# An antibody Fv against a Caldimicrobium RNA-binding protein

Target, an RNA-binding protein from Caldimicrobium (possibly one domain of it): MCQAKIWVRVKGEEREVARDITQLEVKGDSLLLKTFFEAPKEIKGRIKEIDFLKGKVIIEADEFPQ

Starting antibody Fv: VH: QVQLVQSGAEVKKPGSSVKVSCKASGGTLSTYAISWVRQAPGQGLEWMGWILLTFNLTNYAQKFQGRVIITADESSNTAYMELNSLKSEDTAVYYCAKEMPFSSGWSYTPGQGALDIWGQGTMVTVSS VL: DIVLTQTPLSLPVSLGDQASISCRSSQSLLDSDGNTPLHWYLQKPGQSPKLLIYKASNRASGVPDRFSGSGSGTDFTLKISRVEAEDLGVYFCSQALPNQPPTFGAGTKLELK

The predicted pose of the binder on its target:
């Protein structure tokens, strides 16, 4: 099982916002992110692209998460 | 060529749960989304959700949110669909199906491809 | 959700006839990348669906060239130039637009007169 790096794209700008993600669930217009070590985290946005070679999940959103 | 083989038919009582397995052979389950689709007798097809095993990524149809759990086990190359709190209207044939391969490279948007390989179906009958 | 309406629901034919099946979508199926994820499946009695056409007009591997798909926007057609016995069954259209739940048409039964 590969660990995911989560990137958020807002108006063409991309930022890595999480890594070492072990489980993801689509929840409407949000993504629920889980790790082994931290409480689950929710990010608003929708999956645009998955890059298997780089282990990246790219989410398009209106704003970057805190 | 990938083949998907599902577990056998089940008869269940209302309020119980069912877990259907979908074993892949001839290919690796981990790089494709696997969808679960059901068909009530004499009716059309209804999408339930999908899983992409590589990132343990799931997406559930709103109708089944909270009742369906889709999982996969890499070591056995098997996907599972569990449906809880069964009702008589859940009587259906349940199919697993894989999404078509990526057009090229290692980048794609899961859940949007045509379903090119289907399992044989698993009849689940819910009756009192 | 996107509703797909198929017509006719039943299509009686003789072997060798041309057959035409319509699928109409409640909204345009043209995505932002210029693709049209409208797919056609054939389901024979007691069998799983099999993919025939993907992205409106592309034949899946092993599908004979007597099958063709066409259409754009909201109106789509599957044609069979010469019906053979192996073509009998129920035909479904489906859509898989990004960020939408996939949906299926109710089916068109192709059967002998």
């Amino acid at each position: 099982m590969c660990q995911a790096k989560i990137w958020v794209r807002v108006k063409g700008e991309e930022r890595e916002v999480a890594r070492d993600i072990t489980q993801l669930e689509v929840k409407g217009d949000s993504l629920l992110l889980k790790t082994f070590f931290e409480a689950p985290k929710e990010i608003k946005g929708r999956i645009k692209e998955i890059d298997f070679l780089k282990g990246k999940v790219i989410i398009e959103a209106d704003e970057f998460p805190q | 060529q990938v083949q998907l083989v599902q577990s056998g038919a089940e008869v269940k009582k209302p309020g119980s749960s069912v877990k259907v397995s979908c074993k892949a052979s001839g290919g690796t389950l981990s790089t494709y989304a696997i969808s679960w689709v059901r068909q009530a007798p004499g009716q059309g097809l209804e999408w339930m959700g999908w899983i992409l095993l590589t990132f343990n990524l799931t997406n559930y149809a709103q109708k089944f949110q909270g009742r369906v759990i889709i999982t996969a086990d890499e070591s056995s190359n098997t996907a599972y669909m569990e449906l809880n709190s069964l009702k008589s209207e859940d009587t259906a044939v349940y199919y697993c199906a894989k999404e078509m391969p990526f057009s090229s490279g290692w980048s794609y948007t899961p859940g949007q491809g045509a379903l090119d390989i289907w399992g044989q179906g698993t009849m689940v009958t819910v009756s009192s | 959700d996107i509703v797909l309406t198929q017509t006719p629901l039943s299509l009686p034919v003789s072997l060798g006839d041309q057959a035409s099946i319509s699928c109409r979508s409640s909204q345009s199926l043209l995505d932002s990348d210029g693709n049209t994820p409208l797919h056609w499946y054939l389901q024979k009695p007691g069998q799983s669906p099999k993919l025939l056409i993907y992205k409106a007009s592309n034949r899946a591997s092993g599908v004979p060239d007597r099958f063709s798909g066409s259409g754009s926007g909201t109106d789509f057609t599957l044609k069979i130039s010469r019906v053979e016995a192996e073509d009998l069954g129920v035909y479904f259209c489906s859509q898989a637009l990004p960020n939408q739940p996939p949906t299926f048409g109710a089916g068109t039964k192709l059967e002998l007169k």

The site comprised two stretches of target strand, Thr22 to Lys27 and Arg46 to Ile50, together with nearby residues including Cys2, Ala4 and Phe52. In the starting design, heavy-chain CDR-H2 paired its backbone with the first stretch and CDR-H3 with the second, while light-chain Asn99 rested against target Arg46. Residues are numbered sequentially along each chain, not by an antibody scheme. All structures and binding outcomes described here were computed, and none was measured.

## The surface around target Phe52

In the first step, heavy-chain T54M and N59M made the antibody bind far better in the prediction. Met54 kept the threonine's packing on target Cys2 and Phe52 and added a backbone hydrogen bond with Cys2, while Met59 replaced asparagine against target Val26. Flexible, nonpolar methionine plausibly suited both hydrophobic patches, although their contributions could not be separated. Both changes entered the running best.

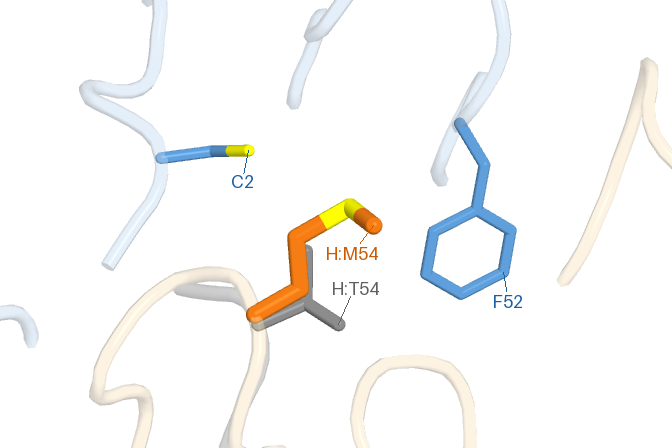
Heavy-chain T54M beside target Cys2 and Phe52, with the old side chain in gray, the new in orange and target residues in blue. In every panel, a dashed line is a polar contact in that particular model; a bond that most other predictions lack is treated as absent in the text.

Heavy-chain M54Y with light-chain N99F counted as a heavy loss for predicted binding. Tyr54 still packed on target Cys2 and Phe52, but exchanged the backbone bond with Cys2 for a hydrogen bond to the backbone of Phe52. Phe99, lacking a polar group, lost the asparagine's bond to the backbone of target Ile47. Either change could have been responsible, and neither was kept.

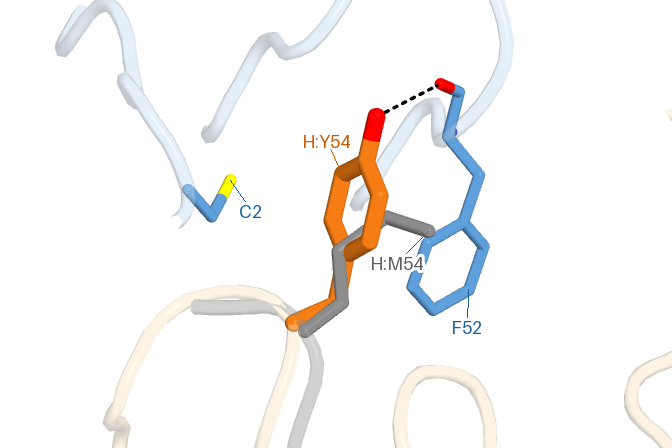
Heavy-chain M54Y with target Cys2 and Phe52.

Heavy-chain L53D and G105V left the antibody a weaker predicted binder. Leu53 had only grazed target Met1, and Asp53 made no stable contact; Val105 brushed target Ile50 to Leu53, where glycine had made none. Hydrogen bonds from heavy-chain Met54 and Glu74 to the target's N-terminal backbone disappeared, suggesting an indirect disturbance. The pair was discarded.

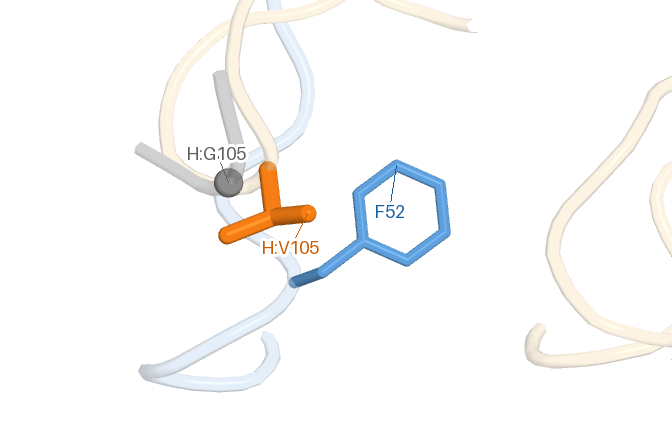
Heavy-chain G105V near target Phe52.

## The side chains facing target Ile50

Heavy-chain Y108N and light-chain N99R made modelled binding far worse and were rejected. Tyr108 had packed on target Ile50 and Phe52 and paired its backbone with Ile50, while Asn99 had lain against target Arg46 and Ile47. The variant could not be placed reliably on the target. Losing the aromatic ring and bringing a positive charge near Arg46 were both possible causes.

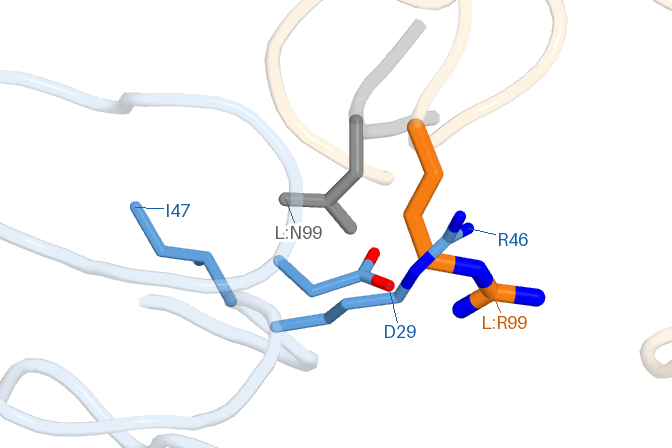
Light-chain N99R, laid onto the earlier design's pose, with target Asp29, Arg46 and Ile47.

Heavy-chain F55R alone amounted to a severe predicted loss, with no dependable binding pose, and was dropped. Phe55 had nestled among target Cys2, Ala4, Ile50, Phe52 and Gly55. That largely nonpolar pocket probably offered little to compensate for burying arginine's charge.

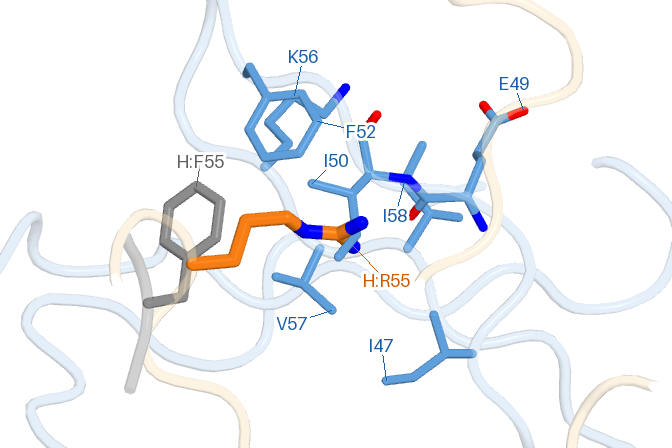
Heavy-chain F55R, laid onto the earlier design's pose, with target residues including Ile50, Phe52 and Val57.

Heavy-chain W106Q and Y108D left a far weaker binder in the model, again without a trustworthy pose. Trp106 had only skimmed target Ile50, so replacing the well-packed Tyr108 ring with a small, charged side chain seemed the likelier cause. Neither change was retained.

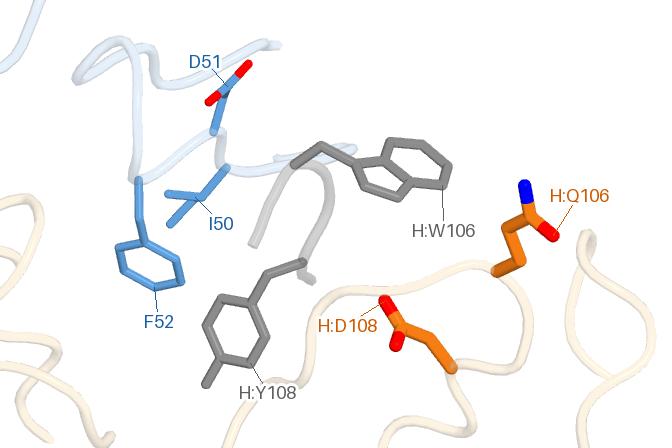
Heavy-chain Y108D and W106Q, laid onto the earlier design's pose, with target Ile50, Asp51 and Phe52.

Heavy-chain M54I and W106K were predicted to make the antibody bind worse, and were set aside. Ile54 preserved the packing on target Cys2 and Phe52 but not the backbone bond with Cys2, perhaps because its branched side chain shifted the loop. Lys106 stayed peripheral, lightly touching target Glu49 and Ile50, and heavy-chain Glu74 lost its bond to target Met1.

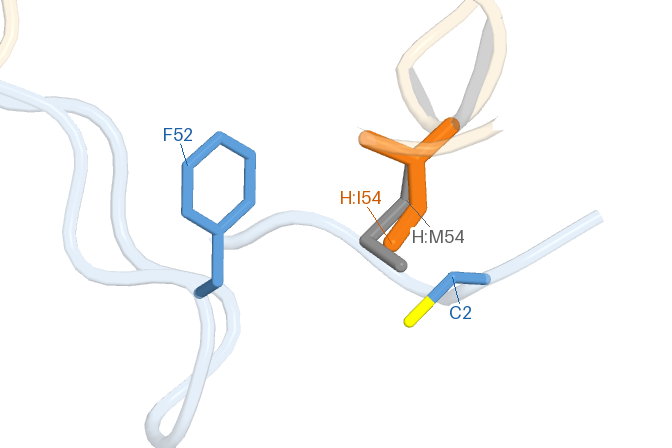
Heavy-chain M54I with target Cys2 and Phe52.

## The two target strands and their margins

Heavy-chain L57G with T109V ranked as a major setback for predicted binding, yielding no reliable pose. Leu57 had bridged the strands by packing on target Leu24 and Ile47, and Thr109 had hydrogen-bonded to the backbone of target Lys48. Glycine removed the bridging side chain and valine removed the hydroxyl, so either could have mattered. Both were discarded.

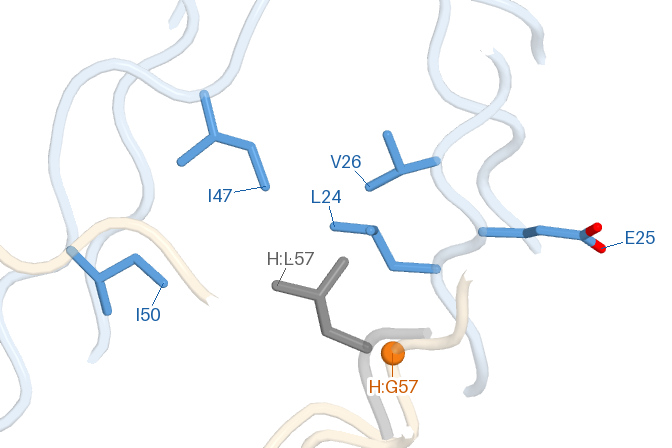
Heavy-chain L57G with target Leu24, Glu25, Val26, Ile47 and Ile50.

Heavy-chain M59Y left the antibody a weaker binder in the prediction. Tyrosine packed on target Val26 as methionine had. Elsewhere, heavy-chain Trp106 gained contacts with target Phe52 and Leu53, while Met54 lost its backbone bond with target Cys2. These mixed shifts did not clearly explain the decline, and Met59 stayed.

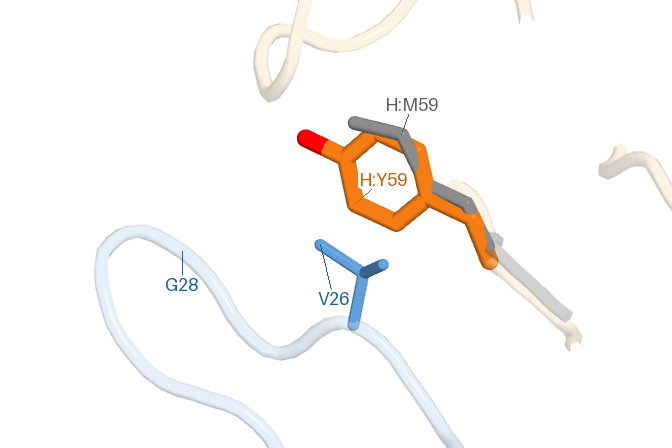
Heavy-chain M59Y with target Val26 and Gly28.

Heavy-chain Y108I made computed binding far worse, with no credible pose, and was rejected. This change isolated position 108 and showed that hydrophobicity alone was insufficient. Taken with the asparagine and aspartate variants, it suggested that target Ile50 and Phe52 needed the reach and flat face of the tyrosine ring.

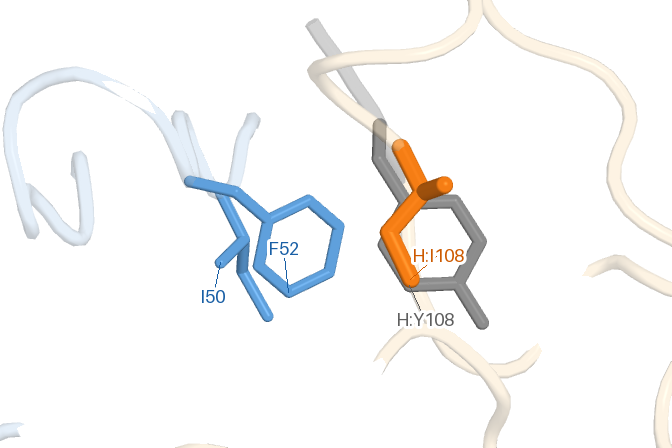
Heavy-chain Y108I with target Ile50 and Phe52.

Heavy-chain M54K and P110V represented a large predicted loss and were not kept; the complex could not be modelled with confidence. Lysine introduced a charge where Met54 had packed on target Cys2 and Phe52. Valine removed the proline ring that had rested on target Ile50 and may have braced CDR-H3. The two effects could not be distinguished.

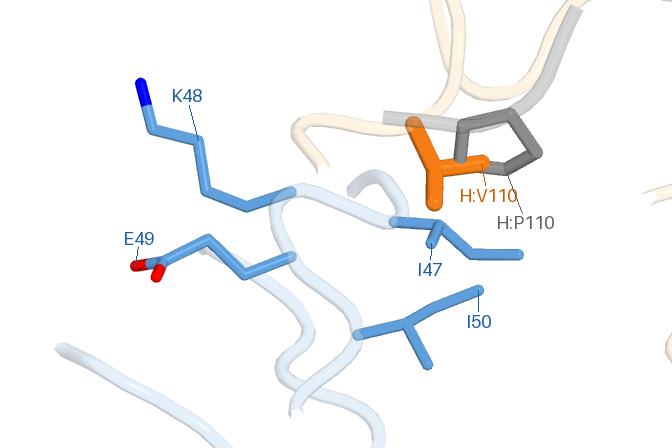
Heavy-chain P110V with target Ile47, Lys48, Glu49 and Ile50.

Heavy-chain T58I and W106K left the antibody a stronger predicted binder, and both joined the running best. Ile58 gave up the threonine's side-chain bond to target Leu24, but kept the backbone pairing with Leu24 and Val26 and added packing on target Gln23. Branched isoleucine generally suits such strand geometry. Lys106 only brushed target Glu49 and had also appeared in a weaker variant, making Ile58 the likelier, though unproven, contributor. The bonds from heavy-chain Met54 and Glu74 to the target's N-terminus were lost, so they were apparently dispensable.

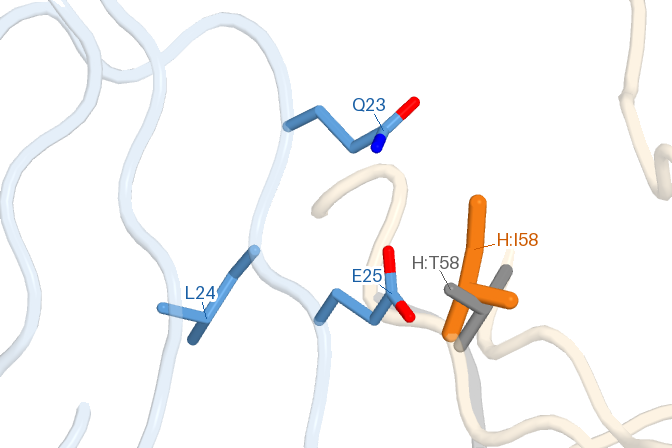
Heavy-chain T58I with target Gln23, Leu24 and Glu25.

Heavy-chain G105T made no appreciable difference to predicted binding. Neither glycine nor threonine held a stable contact with the target, consistent with a position outside the interface. New packing by heavy-chain Phe55 on target Val57 and Phe102 on target Phe52 brought no evident benefit, and Gly105 remained.

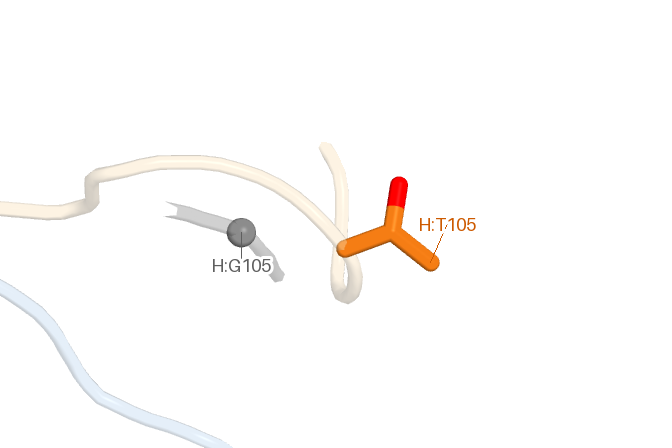
Heavy-chain G105T, with no target residue close enough to be drawn.

## CDR-H2 along target Leu24 and Ile47

Heavy-chain T31L with L57Y came out as a heavy loss in the model, lacking a reliable pose, and was dropped. Thr31 had packed on target Phe52, and Leu57 on target Leu24 and Ile47. Tyrosine may have been too bulky for the space between the strands, although a contribution from Leu31 could not be excluded.

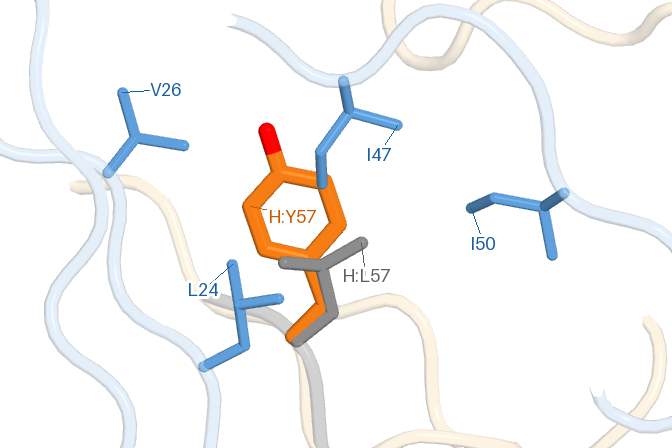
Heavy-chain L57Y with target Leu24, Val26, Ile47 and Ile50.

Heavy-chain L57W and P110W left a far weaker predicted binder that could not be positioned with confidence. Two large rings replaced compact side chains that had packed on neighbouring target residues, Leu57 on Leu24 and Ile47 and Pro110 on Ile50. Crowding was a reasonable explanation, and both changes were rejected.

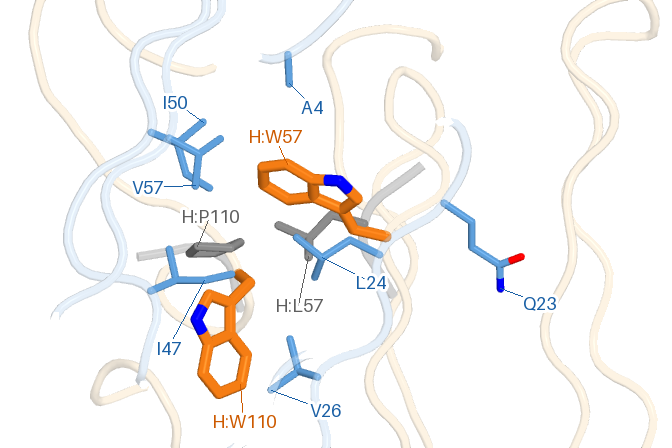
Heavy-chain L57W and P110W with target residues including Leu24, Val26, Ile47 and Ile50.

Heavy-chain M54I and N56M made the antibody bind far worse in the prediction. Ile54 packed on target Phe52 as methionine had. Asn56, however, had hydrogen-bonded to the backbone of target Thr22, packed on Gln23 and paired with Leu24, whereas Met56 only grazed all three. Losing this polar anchor probably added to any cost of Ile54, and neither change was kept.

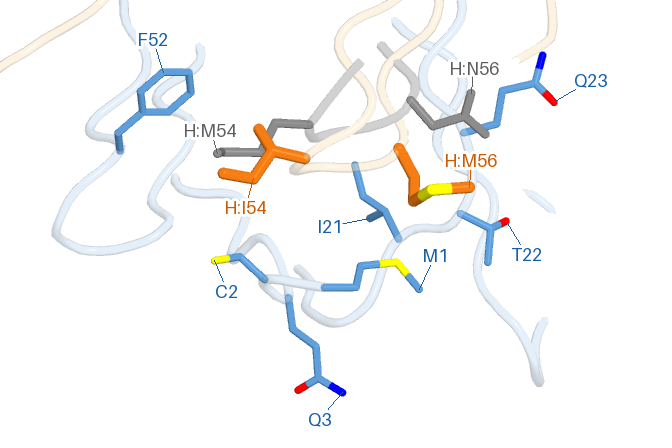
Heavy-chain N56M and M54I with target residues including Cys2, Thr22, Gln23 and Phe52.

Heavy-chain L57I counted as a gain for predicted binding and entered the running best. Isoleucine kept the leucine's packing on target Leu24 and Ile47. Around it, heavy-chain Trp50 gained packing on target Val26, Phe55 on target Cys2, and Tyr108 formed a backbone bond with target Lys48, although light-chain Asn99 lost its bond to target Ile47. The same volume, branched closer to the backbone, may have seated both loops better.

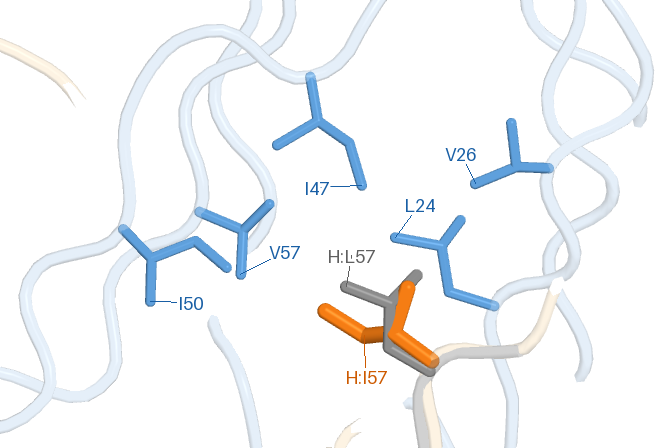
Heavy-chain L57I with target Leu24, Val26, Ile47, Ile50 and Val57.

## The interface as a whole

The best design overall carried heavy-chain T54M, L57I, T58I, N59M and W106K. It was predicted to bind far better than the starting antibody, with a confidently modelled interface.

Its sequence was: VH: QVQLVQSGAEVKKPGSSVKVSCKASGGTLSTYAISWVRQAPGQGLEWMGWILLMFNIIMYAQKFQGRVIITADESSNTAYMELNSLKSEDTAVYYCAKEMPFSSGKSYTPGQGALDIWGQGTMVTVSS VL: DIVLTQTPLSLPVSLGDQASISCRSSQSLLDSDGNTPLHWYLQKPGQSPKLLIYKASNRASGVPDRFSGSGSGTDFTLKISRVEAEDLGVYFCSQALPNQPPTFGAGTKLELK

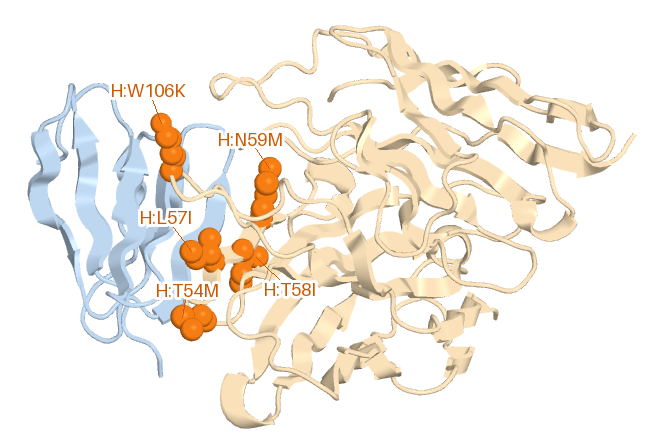
The final complex, with the target in pale blue, the antibody in pale orange and side chains that differ from the start as orange spheres.

The predictions favored backbone pairing with both target strands, with nonpolar side chains covering the surface between them. Heavy-chain Phe55 and Tyr108 supplied aromatic rings against target Ile50 and Phe52, and the single replacements tried at each were very costly. Heavy-chain position 57 did best with a medium-sized aliphatic residue, isoleucine ahead of leucine, against target Leu24 and Ile47. Methionine was preferred at heavy-chain 54, beside target Cys2 and Phe52, and at 59, on target Val26. With less certainty, because they were tested only in pairs, the predictions supported heavy-chain Asn56 and Thr109 for hydrogen bonds to the target backbone, Ile58 along the strand and compact Pro110 on target Ile50.

Heavy-chain positions 105 and 106 appeared more tolerant. What the predictions disfavored was charge in the hydrophobic patch, loss of the ring at heavy-chain 108, glycine or bulky aromatics at heavy-chain 57, and nonpolar replacements for side chains that hydrogen-bonded to the target's backbone at heavy-chain 56 and 109.